Substitutions in a minibinder against a BrnT family toxin

The target, a BrnT family toxin from Alphaproteobacteria: MDDRFDPAKDLANQKKHKLSLAFGDRIFEDDNHLILPTIRIEDEEDRYKVVGVVGEKLFTGVFVWRDDLPRFISVRRSNKGEERAYHSAC

The starting binder, 67 residues long: SEEARRKRELARLLREIRRLAKRFRGTRIGLAIAFRLARLRYQYNQGEYTDRVVERARELLREVEAL

This is the structural model for those sequences.
């Protein structure tokens, strides 16, 4: 049982993006992954994006750090801006 | 400076952890190392060269060396 993820968010992500939140772990296996901060909302945890290649495609996981582990909020295909950022970071 | 020394030490530690971790790719242990390394690398890139961050990198290196 992977207790790092909110079951409701995992189900929603699967419905919306056809990916489990656990899939986000694969993004971190890209040695060239890029971590970006997101826009912060006061009194909320800092959110981050990890952008990386899985297979032949770029994916983005949105997460917060929990005890040095990523807790994914969503996992999806990268958008154009995220792809540009990933390739510019080479 | 003391900060510059910590920056150089942290860079060295991160390189060594990354080198030693390669043989664990695709395993549950390798993934756990990857998460901790990713956070340390992000902190390094943000200029966070504190004693706490350096010590966490040293701890991770010791753990990887013991595998």
């Amino acid at each position: 049982m992977d207790d790092r993820f909110d079951p409701a968010k995992d189900l929603a992500n699967q419905k919306k993006h056809k990916l489990s939140l656990a899939f986000g772990d694969r993004i971190f296996e890209d040695d060239n992954h890029l971590i970006l901060p997101t826009i912060r909302i006061e009194d909320e945890e800092d959110r981050y994006k990890v952008v990386g290649v899985v297979g032949e495609k770029l994916f983005t996981g949105v997460f917060v750090w929990r005890d040095d582990l990523p807790r994914f909020i969503s996992v999806r295909r990268s958008n154009k801006g995220e792809e540009r950022a990933y390739h510019s970071a080479c | 400076s003391e900060e510059a020394r910590r920056k150089r030490e942290l860079a060295r530690l991160l390189r060594e952890i990354r080198r030693l971790a390669k043989r664990f790719r695709g395993t549950r242990i390798g993934l756990a190392i990857a998460f901790r390394l990713a956070r340390l690398r992000y902190q390094y890139n943000q200029g966070e060269y504190t004693d706490r961050v350096v010590e966490r990198a040293r701890e991770l290196l010791r753990e990887v060396e013991a595998l």

The site on the target combines nonpolar and aromatic residues (F28, I35, Y48, W65, L69, P70) with acidic ones (D25, E29, D31, D68). The starting binder meets it mainly through helix 2. All structures and outcomes here are computed predictions, untested by experiment. Each trial alters the binder and is compared with the working design, the best one so far.

Trial 1. What does L31A+R41H do to the starting design? Prediction: A large loss, with no reliable placement on the target. In binder helix 2, L31 rests against target D25 and E29, and R41 hydrogen-bonds to the backbone of target D31 and H33. The shorter replacements may not reach these partners, though their effects cannot be separated.

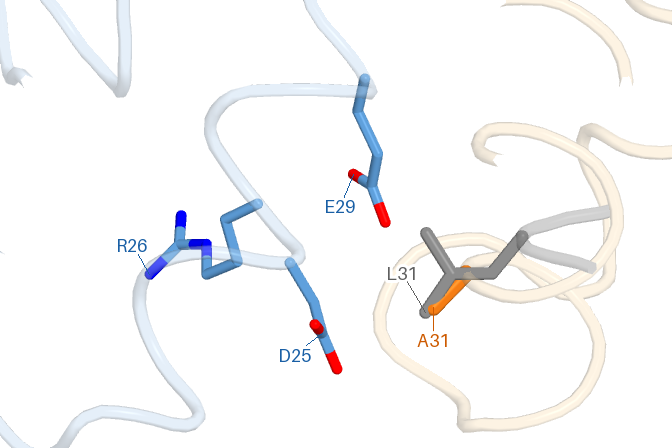
L31A with target D25, R26 and E29, showing the old side chain in gray, the new one in orange and target residues in blue. The close-ups each come from a single predicted structure, whose polar contacts are dashed; the text goes by what most predictions agree on, which may be fewer bonds.

Trial 2. How does F35Y+R36K fare? Prediction: Computed binding goes down sharply. F35, in binder helix 2, lies against target D25, F28, L69 and P70. Tyrosine keeps these neighbors and hydrogen-bonds to target D25, but binder L31 loses touch with target E29. At binder position 36, arginine and lysine both merely graze target D68.

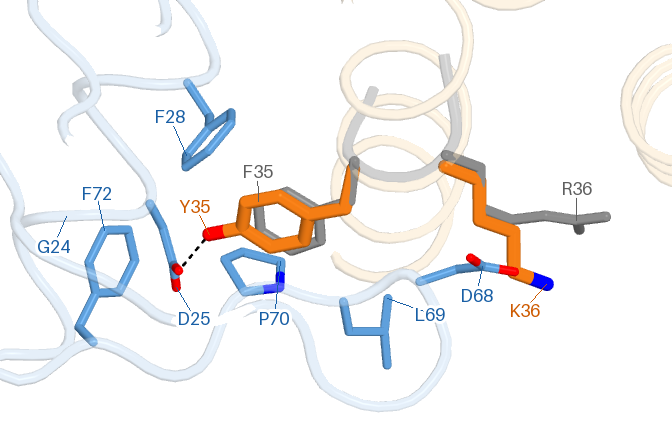
F35Y+R36K with target D25, F28, D68, L69 and P70.

Trial 3. What about F35Y alone? Prediction: It is very damaging by itself. The hydrogen bond to target D25 forms again, and binder L31 again parts from target E29. The added hydroxyl may fit poorly in this largely nonpolar patch and shift the helix, costing more than its hydrogen bond returns.

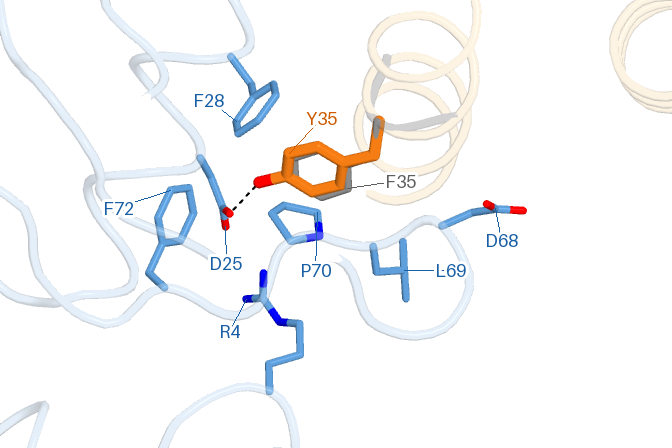
F35Y with target D25, F28, L69 and P70.

Trial 4. What follows from K22Q+R28E? Prediction: A gain, and both substitutions enter the working design. Neither old residue has a lasting target contact. Binder Q22, in helix 1, just brushes target D31, and E28, in helix 2, brushes target M1, while binder R36 settles against target D68. These modest changes do not clearly explain the gain or show which substitution supplies it.

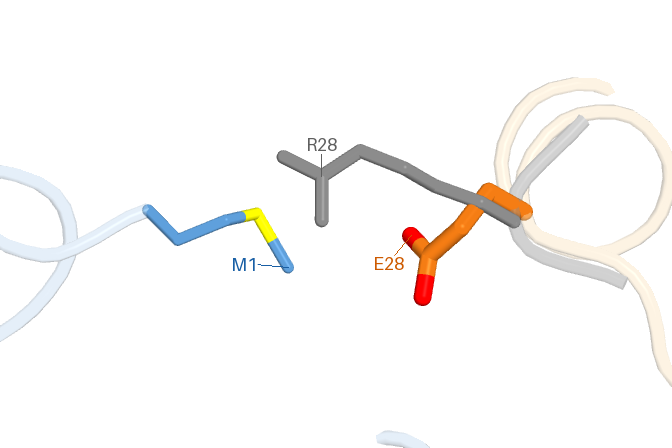
R28E with target M1.

Trial 5. What is the effect of F35L+A38G? Prediction: Computed binding goes up, and the pair is carried forward. Leucine keeps the ring's contacts with target D25, F28, L69 and P70. A helical turn away, binder A38 rests on target F28, whereas glycine only skims target F28, H33, I35 and W65. Binder A34 now meets target E29, and R36 stops pressing on target D68. Less bulk may let helix 2 sit better, but this trial alone credits neither substitution.

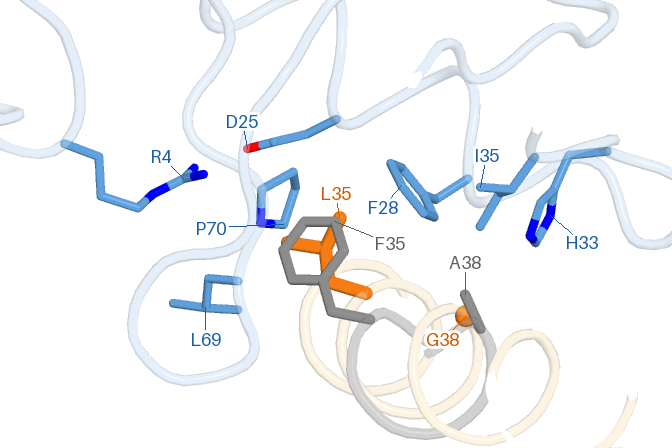
F35L+A38G with target D25, F28, H33, I35, L69 and P70.

Trial 6. How does the design respond to L35D+R41F? Prediction: The pair is very harmful, leaving no trustworthy bound structure. Aspartate puts a negative charge where leucine meets target F28, L69, P70 and the acidic D25. Phenylalanine cannot make the hydrogen bonds from binder R41 to target D31 and H33. Either change could account for the loss.

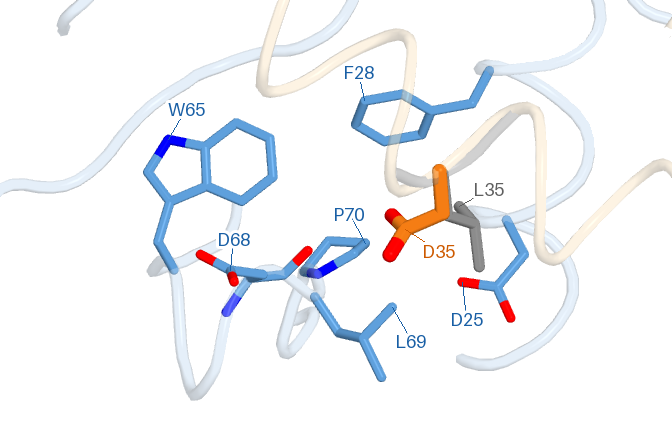
L35D laid onto the earlier design's pose, with target D25, F28, L69 and P70.

Trial 7. What happens with R18M+L31E? Prediction: Binding weakens greatly, and the binder's position becomes uncertain. Methionine gives up the salt bridge and hydrogen bond that R18, in binder helix 1, makes with target D31. Glutamate at binder position 31 would sit beside target D25 and E29, where like charges probably repel. The share of each is unknown.

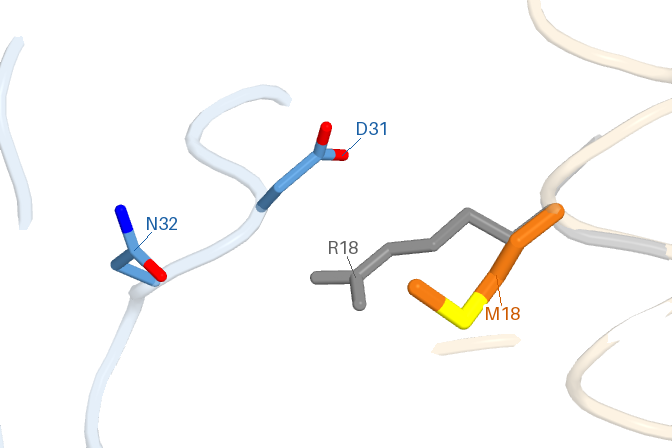
R18M laid onto the earlier design's pose, with target D31 and N32.

Trial 8. Where does R25Y+R39V lead? Prediction: To a large loss, without a dependable model of the complex. R25, in a binder loop, forms a salt bridge with target D31 and hydrogen-bonds to the backbone of target E29. R39, in helix 2, lies against target W65 and pairs with target D68. Both replacements remove a positive charge facing an acid, a plausible cause.

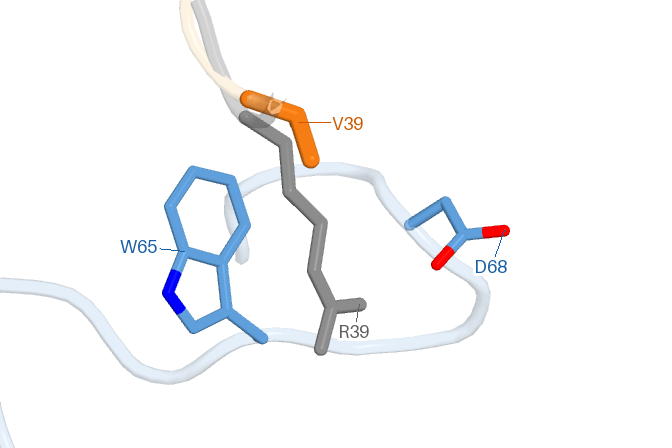
R39V with target W65 and D68.

Trial 9. What does the reversal L35F do? Prediction: It strengthens binding and joins the working design. The ring meets the same target residues as leucine, D25, F28, L69 and P70, perhaps filling the space more fully. Binder A34 shifts from target E29 to F28. Binder R18 trades its salt bridge with target D31 for a hydrogen bond to target N32, Q22 gains one to target D31, and R25 loses its own to target E29. Only A38G now distinguishes this design from that of trial 4, so the glycine is itself predicted to be helpful.

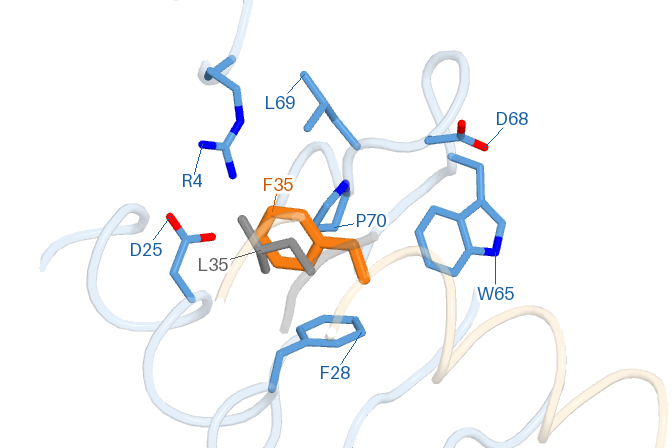
L35F with target D25, F28, L69 and P70.

Trial 10. How does L31R+E65R compare? Prediction: Computed binding drops steeply. Arginine at binder position 31 still touches target D25 and forms a salt bridge with target E29, but loses leucine's packing against that residue. Binder Y42 also leaves target L36. Binder position 65, in helix 3, has no lasting contact before or after, making L31R the likelier cause, though it is not isolated.

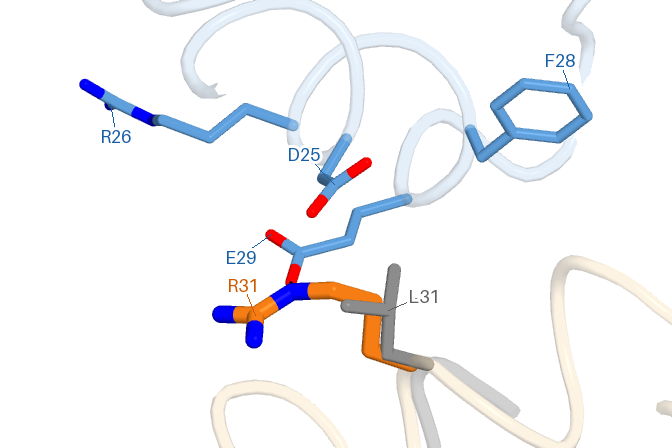
L31R with target D25, R26, F28 and E29.

Trial 11. And L31R+R39V? Prediction: A heavy loss, with no reliable bound arrangement. The leucine against target D25 and E29 is gone. Valine also cannot reproduce binder R39's salt bridge to target D68 or its hydrogen bond to the backbone of target D67. Both changes may contribute.

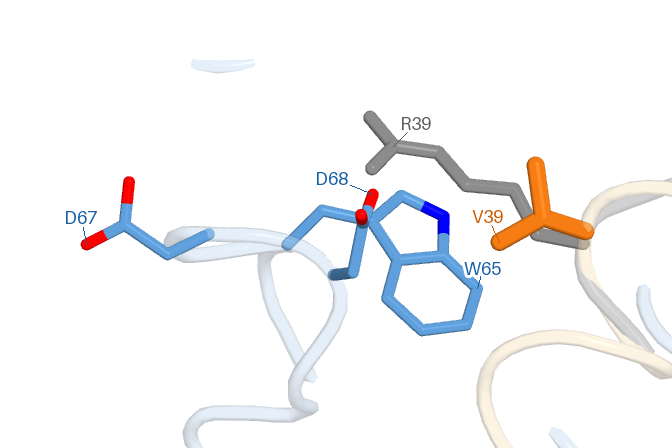
R39V with target W65, D67 and D68.

Trial 12. What comes of R39H+R41V? Prediction: The pair is strongly damaging. Histidine stays against target W65 and hydrogen-bonds to target D68, but lacks arginine's salt bridge and its bond to target D67. Valine loses binder R41's hold on the backbone of target D31. Binder R56 replaces R36 in pairing with target D68, apparently without making up for these losses.

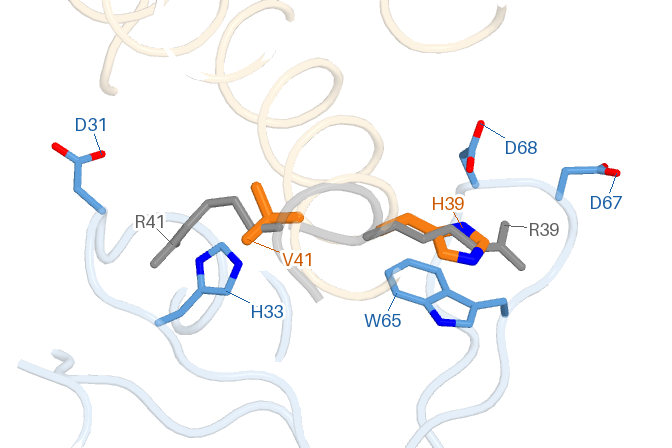
R39H+R41V with target D31, H33, W65, D67 and D68.

Trial 13. What does L31H+R39Y bring? Prediction: Much weaker binding. Histidine keeps leucine's neighbors and adds a hydrogen bond to target E29. Tyrosine retains the contact with target W65 but drops those with target D67 and D68, and binder R36 lets go of D68 too. Lost charge pairing may explain the result, although the histidine could also contribute.

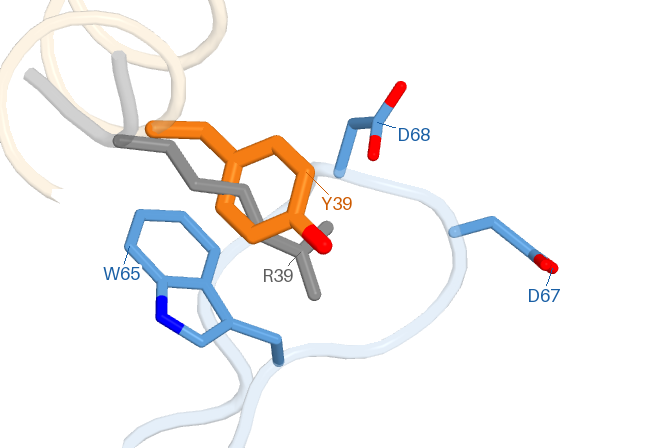
R39Y with target W65, D67 and D68.

Trial 14. How does F35I+G38L turn out? Prediction: It is very harmful. Isoleucine misses target L69, which phenylalanine reaches. Leucine presses on target F28, H33, I35, W65 and P70, yet binder A34 loses target F28, and binder R18 and Q22 lose their hydrogen bonds. Bulk at position 38 may wedge the binder away, though the missing ring is also a candidate.

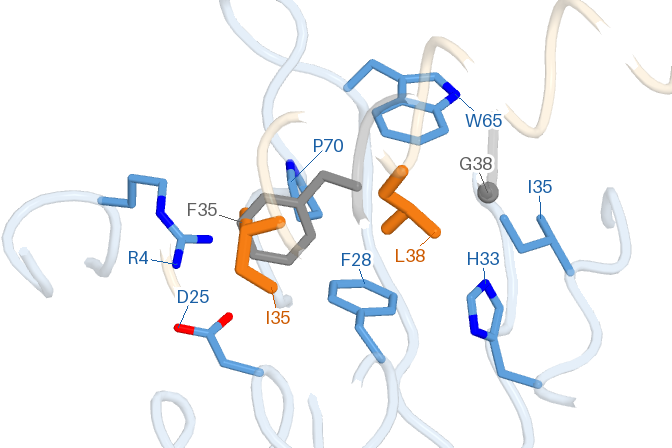
F35I+G38L with target D25, F28, H33, I35, W65 and P70.

Trial 15. What is the effect of Y42F? Prediction: It is tolerated, with binding about unchanged, and the working design keeps tyrosine. At this position in binder helix 2, either ring lies against target I35, L36, P37 and Y48. The hydroxyl therefore seems to add little.

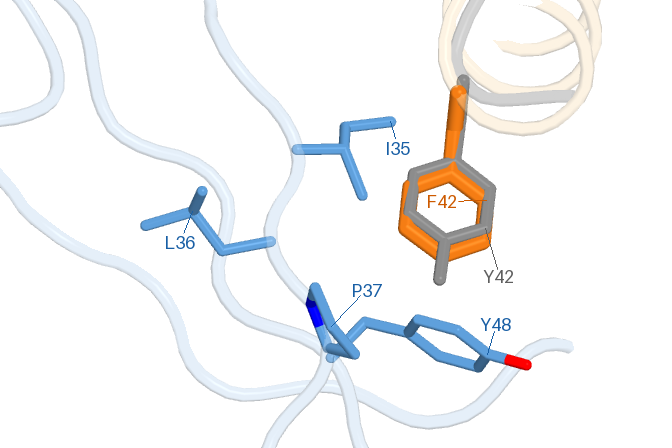
Y42F with target I35, L36, P37 and Y48.

Trial 16. How does L31V+F35H fare? Prediction: Computed binding falls a long way. Valine touches target D25 but no longer E29. Histidine hydrogen-bonds to target D25 and stays against target F28, L69 and P70, while binder R36 loses target D68. New hydrogen bonds from binder R25 and G26 to target E29 seem not to offset the shorter side chain and more polar ring.

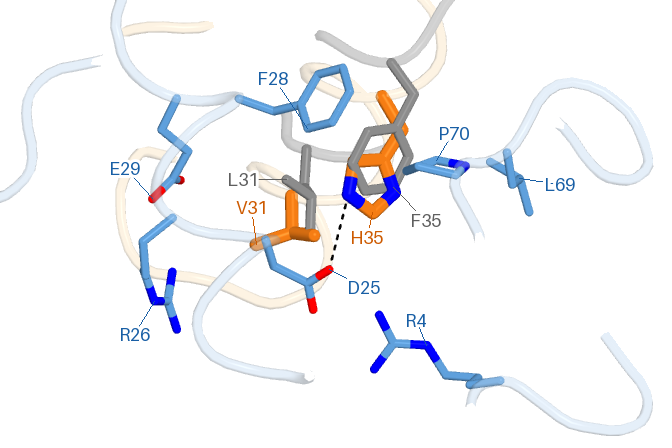
L31V+F35H with target D25, F28, E29, L69 and P70.

Trial 17. What happens with L31A+R36H? Prediction: A large loss, and the binder cannot be placed with confidence. Alanine offers target D25 and E29 less surface than leucine does. Histidine, usually neutral, is unlikely to keep binder R36's salt bridge to target D68. L31A also features in the loss in trial 1, but is isolated in neither case.

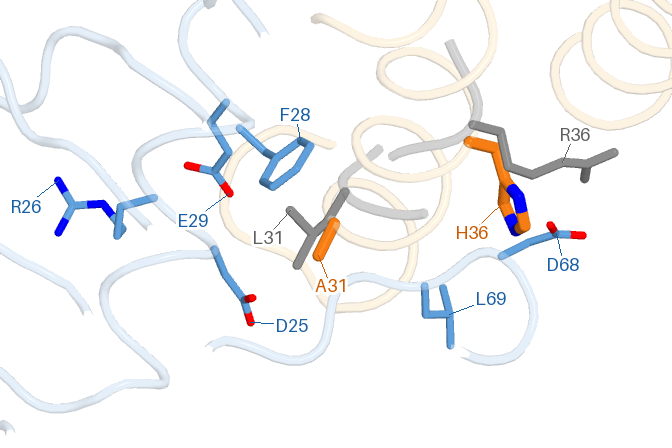
L31A+R36H with target D25, E29 and D68.

Trial 18. What does R36E+Y42Q do? Prediction: It weakens binding. Glutamate loses arginine's contact with target D68, as expected for like charges. Glutamine stays against target I35 and Y48 and hydrogen-bonds to target W65, but no longer covers target L36 and P37. The charge reversal, the missing ring or both may be responsible.

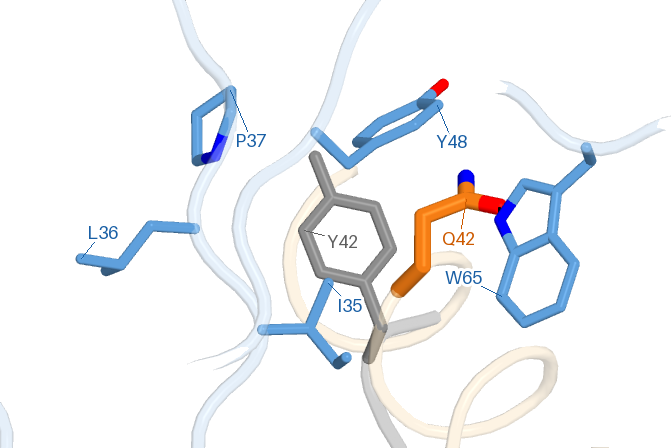
Y42Q with target I35, L36, P37, Y48 and W65.

Trial 19. What about F35H alone? Prediction: It is highly damaging. Histidine keeps phenylalanine's neighbors and adds a hydrogen bond to target D25, but binder R36 loses its salt bridge to target D68, and binder Y42 leaves target L36. As with tyrosine, a polar group here seems to unsettle the wider interface even when it finds a partner.

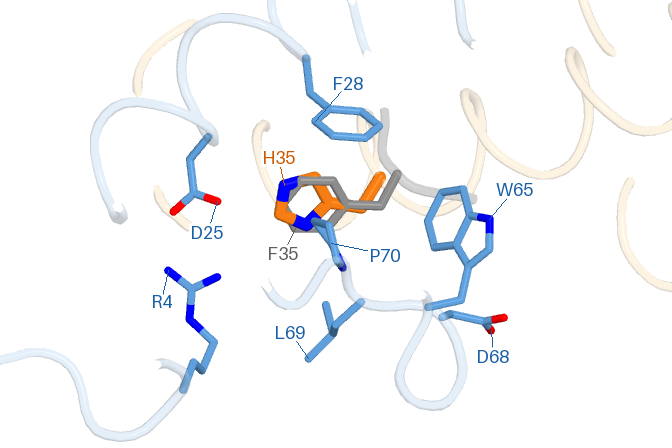
F35H with target D25, F28, L69 and P70.

The best design overall comes from trial 9 and carries K22Q+R28E+A38G, a large predicted gain over the start, with a confidently modelled interface.

Its sequence: SEEARRKRELARLLREIRRLAQRFRGTEIGLAIAFRLGRLRYQYNQGEYTDRVVERARELLREVEAL

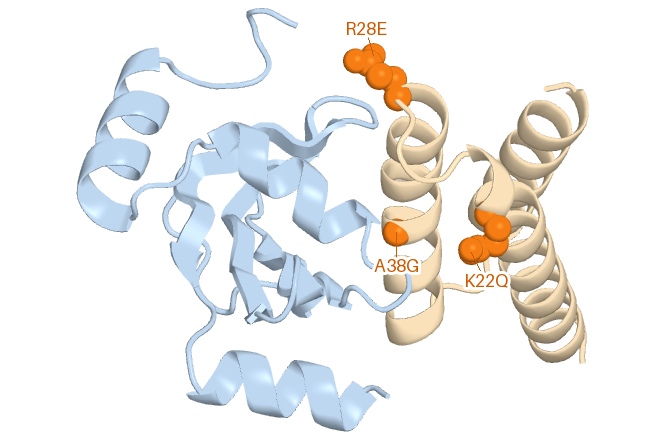
The final complex, with the target pale blue, the binder pale orange and the side chains that differ from the start as orange spheres.

What does this target want from a binder? The predictions favor a helix that lays nonpolar side chains on the site. At binder position 35, phenylalanine does best against target F28, L69 and P70, ahead of leucine. Glycine is preferred to alanine at 38, and either tyrosine or phenylalanine at 42 covers target I35, L36, P37 and Y48. Leucine appears favored at 31, although its replacements all come with a second substitution.

Around this core, the predictions favor arginines facing the target's acidic loops: binder R18, R25 and R41 near target D31, and binder R36 and R39 at target D68. That evidence also rests on paired substitutions, as does the benefit of binder Q22 and E28. The predictions argue against polar rings at binder position 35 and, less directly, against charge at 31 or 35, bulk at 38 and removal of those arginines. An extra hydrogen bond or salt bridge is no assurance of better computed binding when contacts elsewhere give way.